Designing a Minibinder Against Xanthomonas oryzae Hemagglutinin

An exposed protein strand poses a mixed chemical problem: its polar backbone groups and greasy side chains lie close together, and a binder must displace water from both. The site considered here, on hemagglutinin from Xanthomonas oryzae, consists of such strands and their adjoining loops. All structures and binding effects described below are computed, and none has been measured in a laboratory.

The target sequence is: MSTDTLHRNGAIVAQGQARLGLASVDNSSAGVLSAAGNFTLTAATLDNTSGRVQGGQNLTLQLSGALANQAGLVTTRNLLTLNAATVDNRNTRANALQGLQAGQLQVQAQALDNRQGQVMHPTCRRVR

The starting binder sequence is: MKYEKKYKKDGDTVYVSKERIGDRIRITIRRELNGDPDDFFKVIITVPEDGLKSLDDLENEPLD

Backbone model:
Amino acid sequence: MSTDTLHRNGAIVAQGQARLGLASVDNSSAGVLSAAGNFTLTAATLDNTSGRVQGGQNLTLQLSGALANQAGLVTTRNLLTLNAATVDNRNTRANALQGLQAGQLQVQAQALDNRQGQVMHPTCRRVR
Amino acid sequence: MKYEKKYKKDGDTVYVSKERIGDRIRITIRRELNGDPDDFFKVIITVPEDGLKSLDDLENEPLD
């Protein structure tokens, strides 16, 4: 596992594109993983509970295991591609900065749980 | 199998489809803001048929 940024305030921020290959990623408890351009994260699991993963254009999460996204945010400007064994997007309606938000969203999984889940376009400035 | 519905919500037009692709299903939700076909968001979800836990919540995706 390697990274080219420091975890200041629990964040990894790339100024351009980012491609990360990891085993298990714990981005919970207000963690931030961000890239200003296209962002590809390949891992076995990603715990984004109460965390934020943000791409600048296209964001690809390629997981062989689980995405935990309760109270979390995964967002990008254009296309969010999410491949995982399981996706837990429960309880992402507490505010407008939760859930899976992109101009287009593609999810492939063996199981998807969207109870009390939220999907919203991330570039829309209109709040209801 | 193939399933389609179309409805209006808060001025938007919402299309929901579900179709079988091999041993999986693909659910497509397209919501056109103010009925504008060029101002939309789209969600495509592909899972095995027995992999959906709360399809009703997904098909009735609320916008606050």

The binder has 64 residues, and every residue cited with a higher number belongs to the target. Initially, the binder's fourth strand pairs with target L105 through A109, and the following loop runs along Q110 through R115. Each round mutates the working design, the best so far, and is compared with it.

Round 1 makes I45->F/D64->Q. In the pairing strand, I45 rests against target V107 and L112, while the terminal D64 grazes R93. The variant is predicted to bind far worse and is discarded. No reliable pose emerges. An aromatic ring may be too bulky at 45, although the mutations are not tested separately.

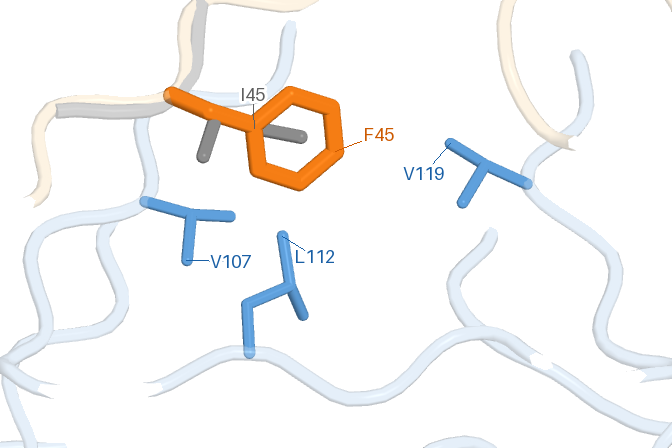
I45->F near target V107, L112 and V119, with the old side chain gray, the new one orange and target residues blue. Throughout, dashed lines are the polar contacts of just the one model drawn; the text counts only contacts that most of the models share.

Round 2 tries V47->F at the end of that strand, where valine touches target A109. This is expected to reduce affinity greatly, and valine stays. The complex has no dependable placement, which suggests there is little room for a large ring.

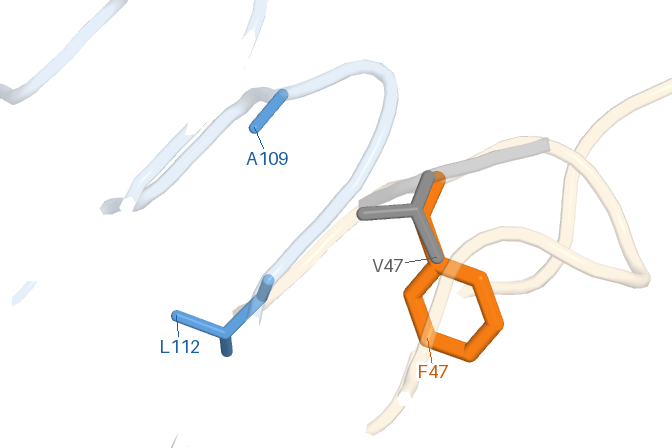
V47->F beside target A109 and L112.

Round 3 introduces E61->S in the binder's helix, where glutamate makes no lasting target contact. The modelled interface improves, and this becomes the working design. Serine hydrogen-bonds to the backbone of target V119, and binder K53 gains a backbone bond to R115. A short, uncharged side chain may let the helix approach more easily.

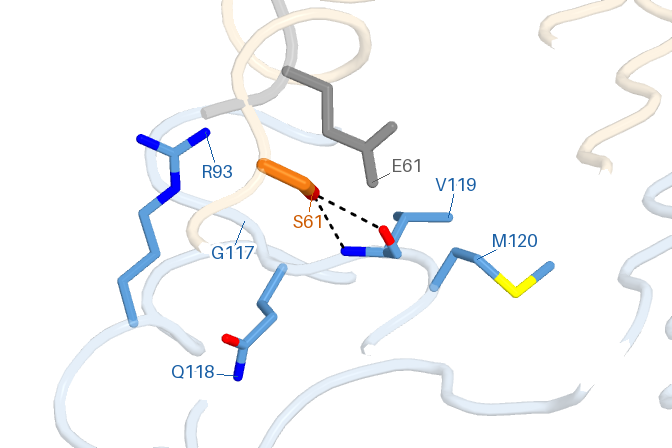
E61->S with target R93 and G117 through M120.

Round 4 tests L52->A, shortening a loop leucine that leans on target L112. The variant ranks lower and is dropped. Alanine scarcely reaches L112, and the K53 bond to R115 disappears. Leucine probably supplies hydrophobic burial that a methyl group cannot.

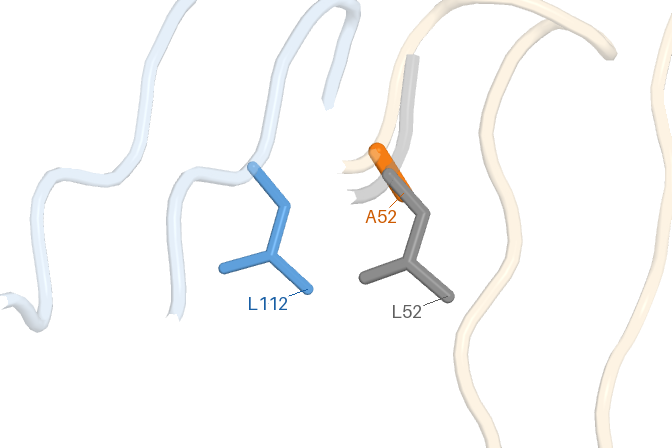
L52->A next to target L112.

Round 5 makes R24->K in the third strand, where arginine hydrogen-bonds to the backbone of target A109. Predicted binding is essentially unchanged, so arginine remains. Lysine only brushes Q110, implying that the lost bond contributes little.

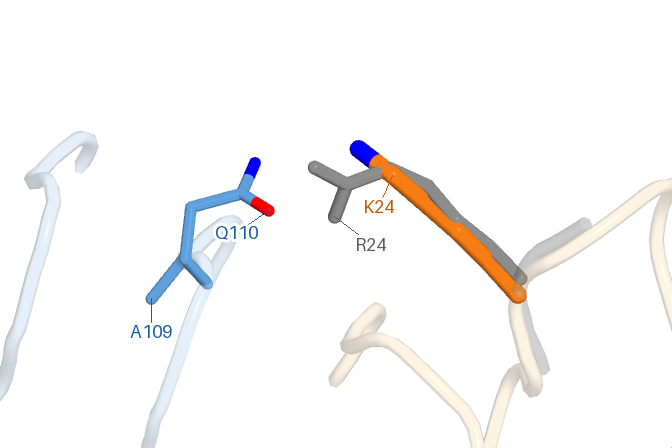
R24->K near target A109 and Q110.

Round 6 combines K42->Y/I44->V/S61->M/L63->F. Binder K42 and I44 pair with the target backbone, I44 also touches Q106, S61 bonds to V119, and L63 grazes H121 and P122. The modelled interface deteriorates, and the set is rejected. Strand pairing survives and tyrosine meets Q104, but valine loses Q106, and neither M61 nor F63 holds a contact. These losses may outweigh the gain, though no single mutation can be blamed.

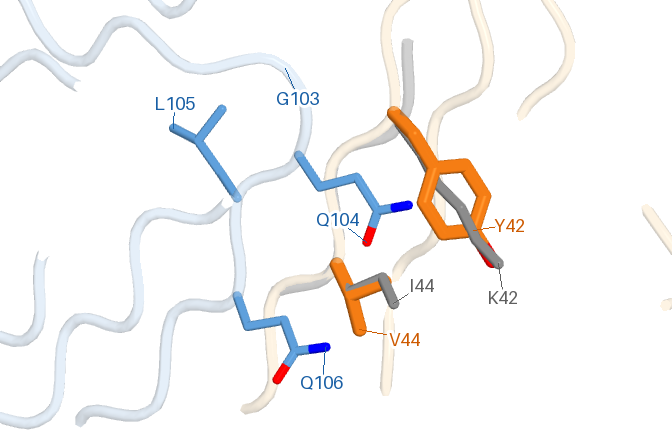
I44->V and K42->Y opposite target G103 through Q106.

Round 7 brings G51->K/N60->Q. The loop glycine bonds to the backbone of target L112, and the helical N60 lightly touches R93. The ranking holds level, and neither mutation is kept. Lysine preserves the backbone bond and adds packing on A111, while Q60 loses contact and binder D57 gives up bonds to R93 and Q116. Gains and losses may cancel.

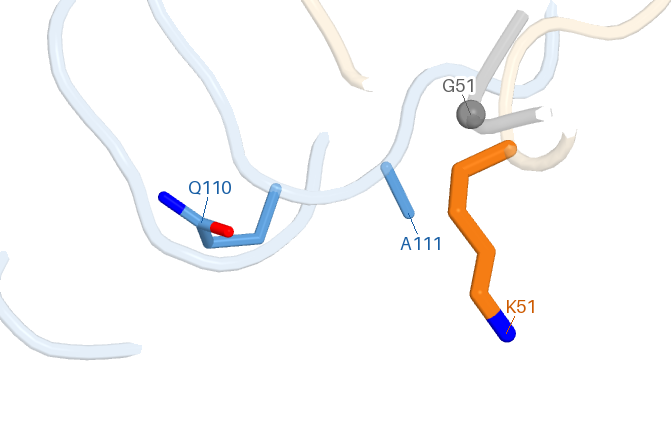
G51->K beside target Q110 and A111.

Round 8 examines F41->V/I45->L in the pairing strand. F41 lies against target M120, and I45 against V107 and L112. The pair is expected to reduce affinity and is set aside. Leucine keeps the same partners, and valine touches M120 and R125, while the K53 bond to R115 is lost. Valine may cover less surface than the ring, but its effect is not isolated.

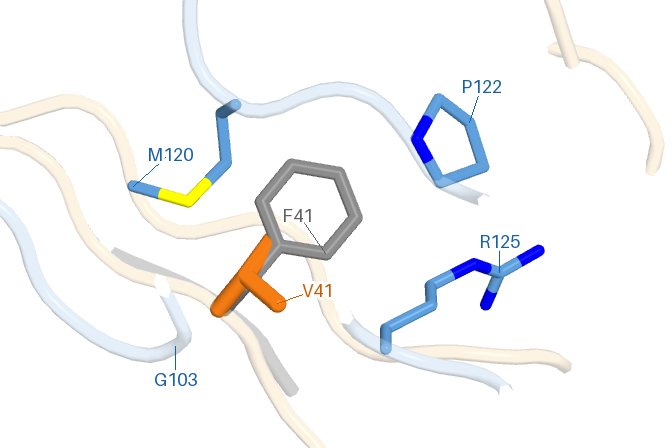
F41->V with target G103, M120, P122 and R125.

Round 9 makes L33->F/K42->E/P48->A/D64->N. Loop residue L33 skims target R125 and R126, K42 pairs with L105, P48 rests on Q110, and D64 has no steady partner. The variant is predicted to bind better, and all four mutations are carried forward. F33 packs on H121, E42 and nearby F40 bond to Q104 through their backbones, A48 adds a backbone bond to Q110, and N64 lightly touches H121, T123 and R125. Hydrogen bonding thus extends at both ends of the strand, a plausible source of the shared gain.

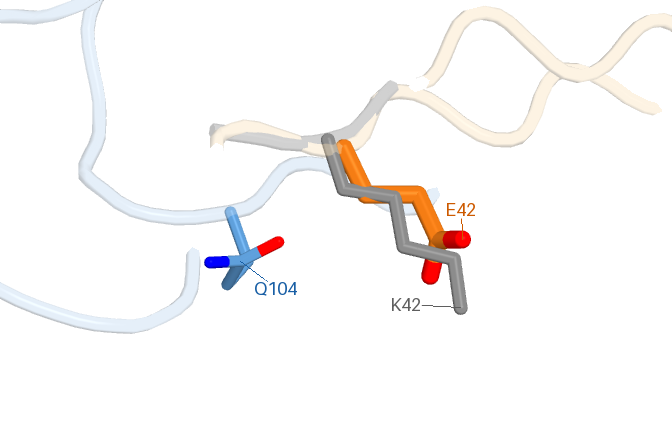
K42->E next to target Q104.

Round 10 tries F33->Y/F41->A/V47->M/D57->E. Here F33 touches target H121, F41 spans G103, L105, M120 and H121, V47 meets A111, and the helical D57 engages R93, R115 and Q116. The design ranks far lower and is abandoned. E57 adds a bond to Q116, but A41 retains only M120, Y33 and M47 make glancing contacts, and the bonds to Q104 vanish. Lost packing probably outweighs the polar gain, with the responsibility unresolved.

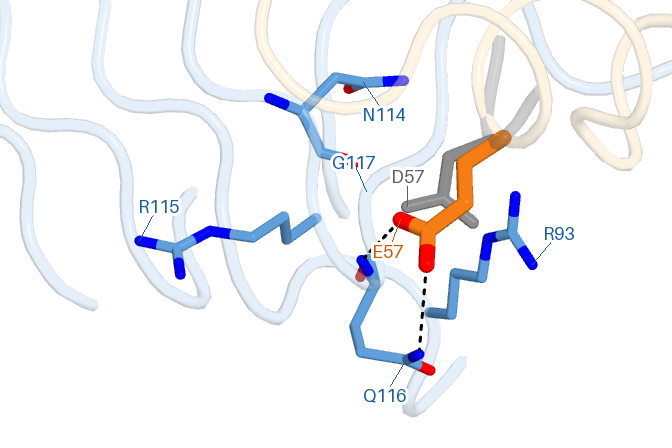
D57->E among target R93 and N114 through G117.

Round 11 tests R24->E/F40->V. R24 bonds to target A109, while F40 both packs on Q104 and bonds to it through its backbone. Expected affinity barely moves, and the working design stands. Glutamate finds a hydrogen bond to Q108, and valine keeps the backbone bond without the packing. Neither original side chain appears essential.

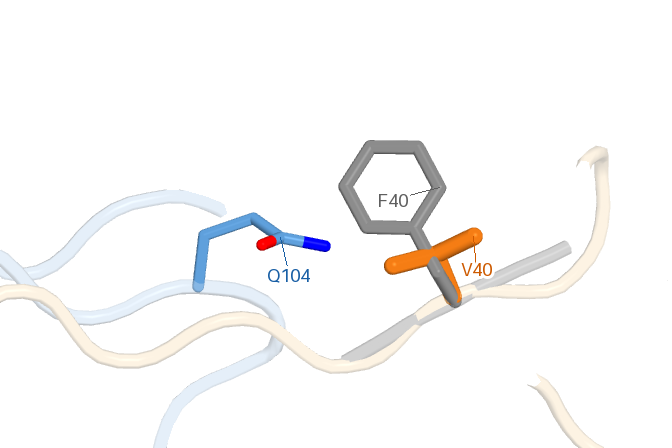
F40->V beside target Q104.

Round 12 pairs I45->L/P62->Q. I45 contacts target V107 and L112, and P62 in the helix contacts Q118. The variant ranks about the same and is not adopted. Leucine preserves the packing, and glutamine bonds to the V119 backbone. Leucine's apparent acceptability points toward F41->V as the trouble in round 8, although the backgrounds differ.

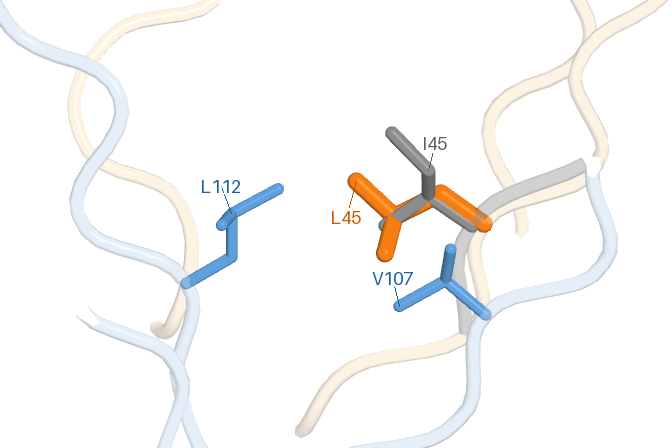
I45->L against target V107 and L112.

Round 13 makes L58->I, where the helix touches target V119. Predicted binding stays similar, and leucine is retained. Isoleucine also packs on V119, as suits an equally large hydrophobic group, and the loss of some binder contacts with R115 has no evident cost.

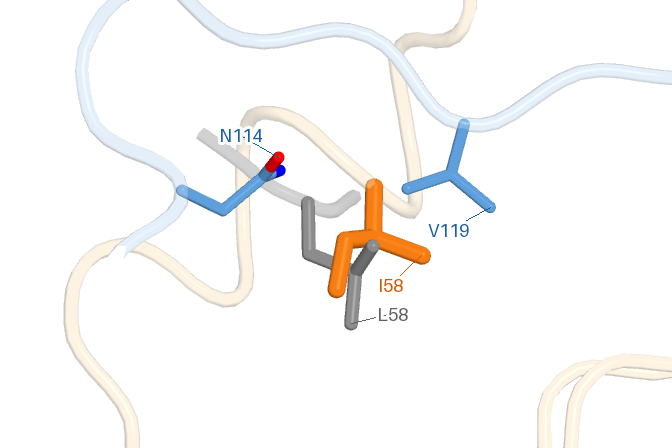
L58->I near target N114 and V119.

Round 14 introduces I44->T/S61->N. I44 pairs with target L105 and V107, and S61 bonds to V119. The modelled interface is comparable, so neither is carried forward. Threonine, also branched and suited to strands, maintains the pairing, while asparagine rests on R93. The serine's particular bond therefore seems replaceable.

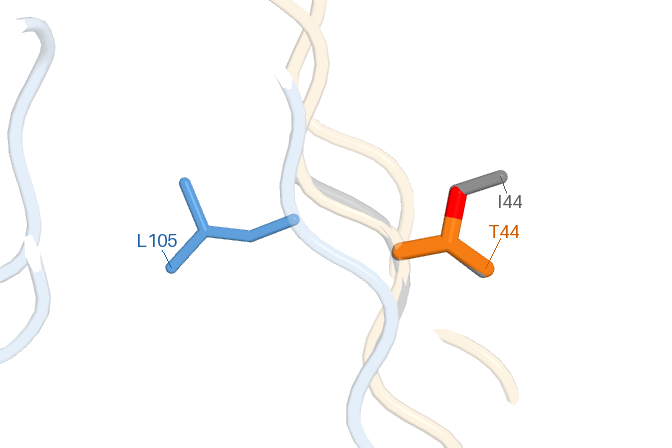
I44->T opposite target L105.

Round 15 applies A48->P to the loop alanine, which packs on target Q110 and bonds to its backbone. This reversion is predicted to bind worse, and alanine stays. Proline keeps the packing but loses the bond, as fits its lack of an amide hydrogen. This supports a contribution from P48->A in round 9.

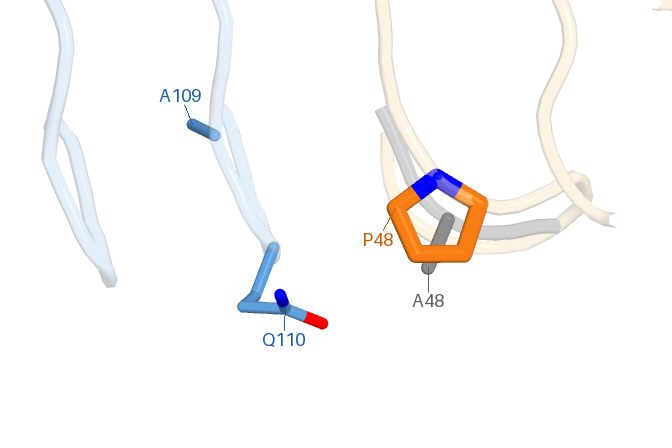
A48->P beside target A109 and Q110.

Round 16 reverses a charge with K53->E. The loop lysine forms backbone bonds with target L112, N114 and R115 and lies against D113 and R115. Expected affinity is little altered, and lysine remains. Glutamate keeps all these contacts. With both an acid and a base nearby, neither charge may have an advantage.

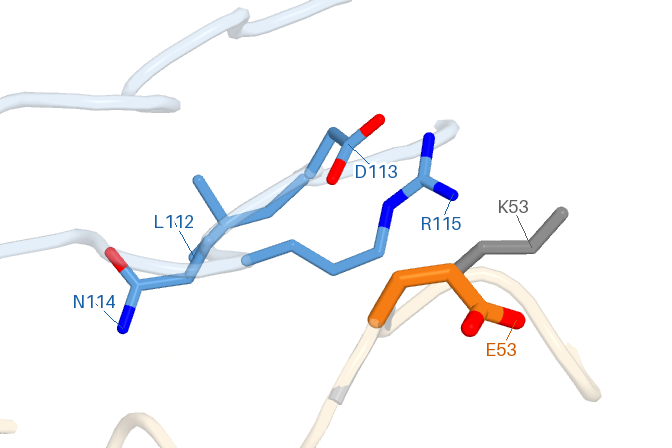
K53->E along target L112 through R115.

Round 17 places I44->P in the middle of the strand, where the backbone bonds to target L105 and V107. The modelled interface deteriorates sharply, and the mutation is rejected. No trustworthy pose remains. Unlike valine and threonine, proline cannot donate a backbone hydrogen bond, and it probably breaks the pairing.

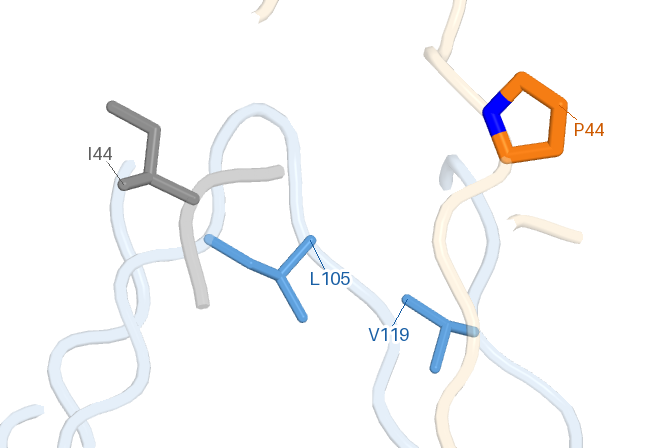
I44->P, laid onto the earlier design's pose, near target L105 and V119.

Round 18 shortens helix residues with L58->V/L63->V. L58 touches target V119, whereas L63 has no persistent contact. The ranking is about even, and the working design is unchanged. Neither valine holds a target contact, suggesting that the packing at 58 is dispensable.

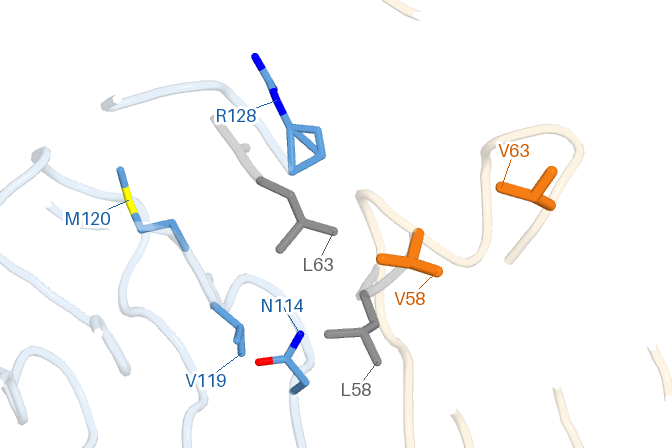
L58->V and L63->V with target N114, V119, M120 and R128.

Round 19 combines L58->I/P62->V, whose original residues rest on target V119 and Q118, respectively. The pair is expected to enhance affinity and is adopted. I58 and D57 now pack on N114, S61 packs on V119, and V62 only grazes V119. Since L58->I alone was neutral, the gain seems to need P62->V, alone or in combination. Removing proline may let the helix settle differently.

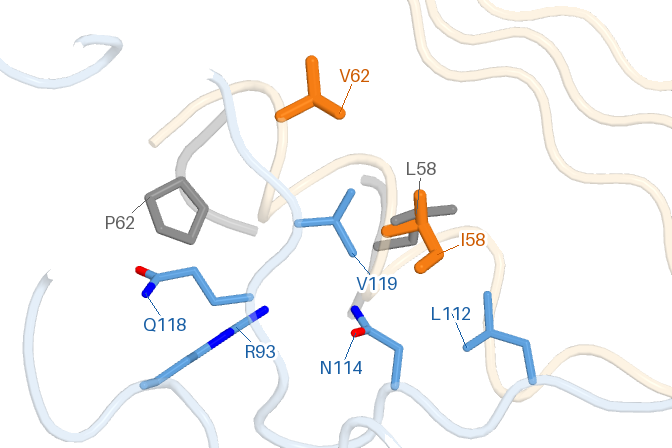
L58->I and P62->V with target R93, L112, N114, Q118 and V119.

This last design is the best overall. It carries L33->F/K42->E/P48->A/L58->I/E61->S/P62->V/D64->N, ranks far higher than the start and has a confidently predicted interface.

Its sequence is: MKYEKKYKKDGDTVYVSKERIGDRIRITIRREFNGDPDDFFEVIITVAEDGLKSLDDIENSVLN

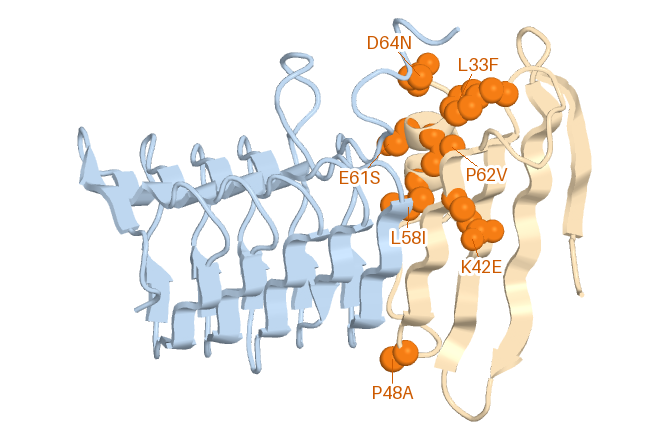
The final complex, with the target pale blue, the binder pale orange and side chains that differ from the start as orange spheres.

For this target, the predictions favor an unbroken run of backbone hydrogen bonds. Binder positions 40, 42, 44 and 46 engage target Q104 through A109, and 48, 51 and 53 continue along Q110 through N114. Side chains at 40, 44, 51 and 53 appear flexible in identity, but proline should be avoided at 44 and 48.

Hydrophobic packing supports this pairing. The models favor leucine at 52 against target L112, isoleucine or leucine at 45 against V107 and L112, and, less certainly, phenylalanine at 41 over L105, M120 and H121. V43 covers L105 and V119 but was never varied. In the helix, they favor a small, neutral polar residue at 61 and isoleucine at 58 together with valine at 62. They disfavor shrinking 52 and placing phenylalanine at 47, and probably also shrinking 41 or placing phenylalanine at 45.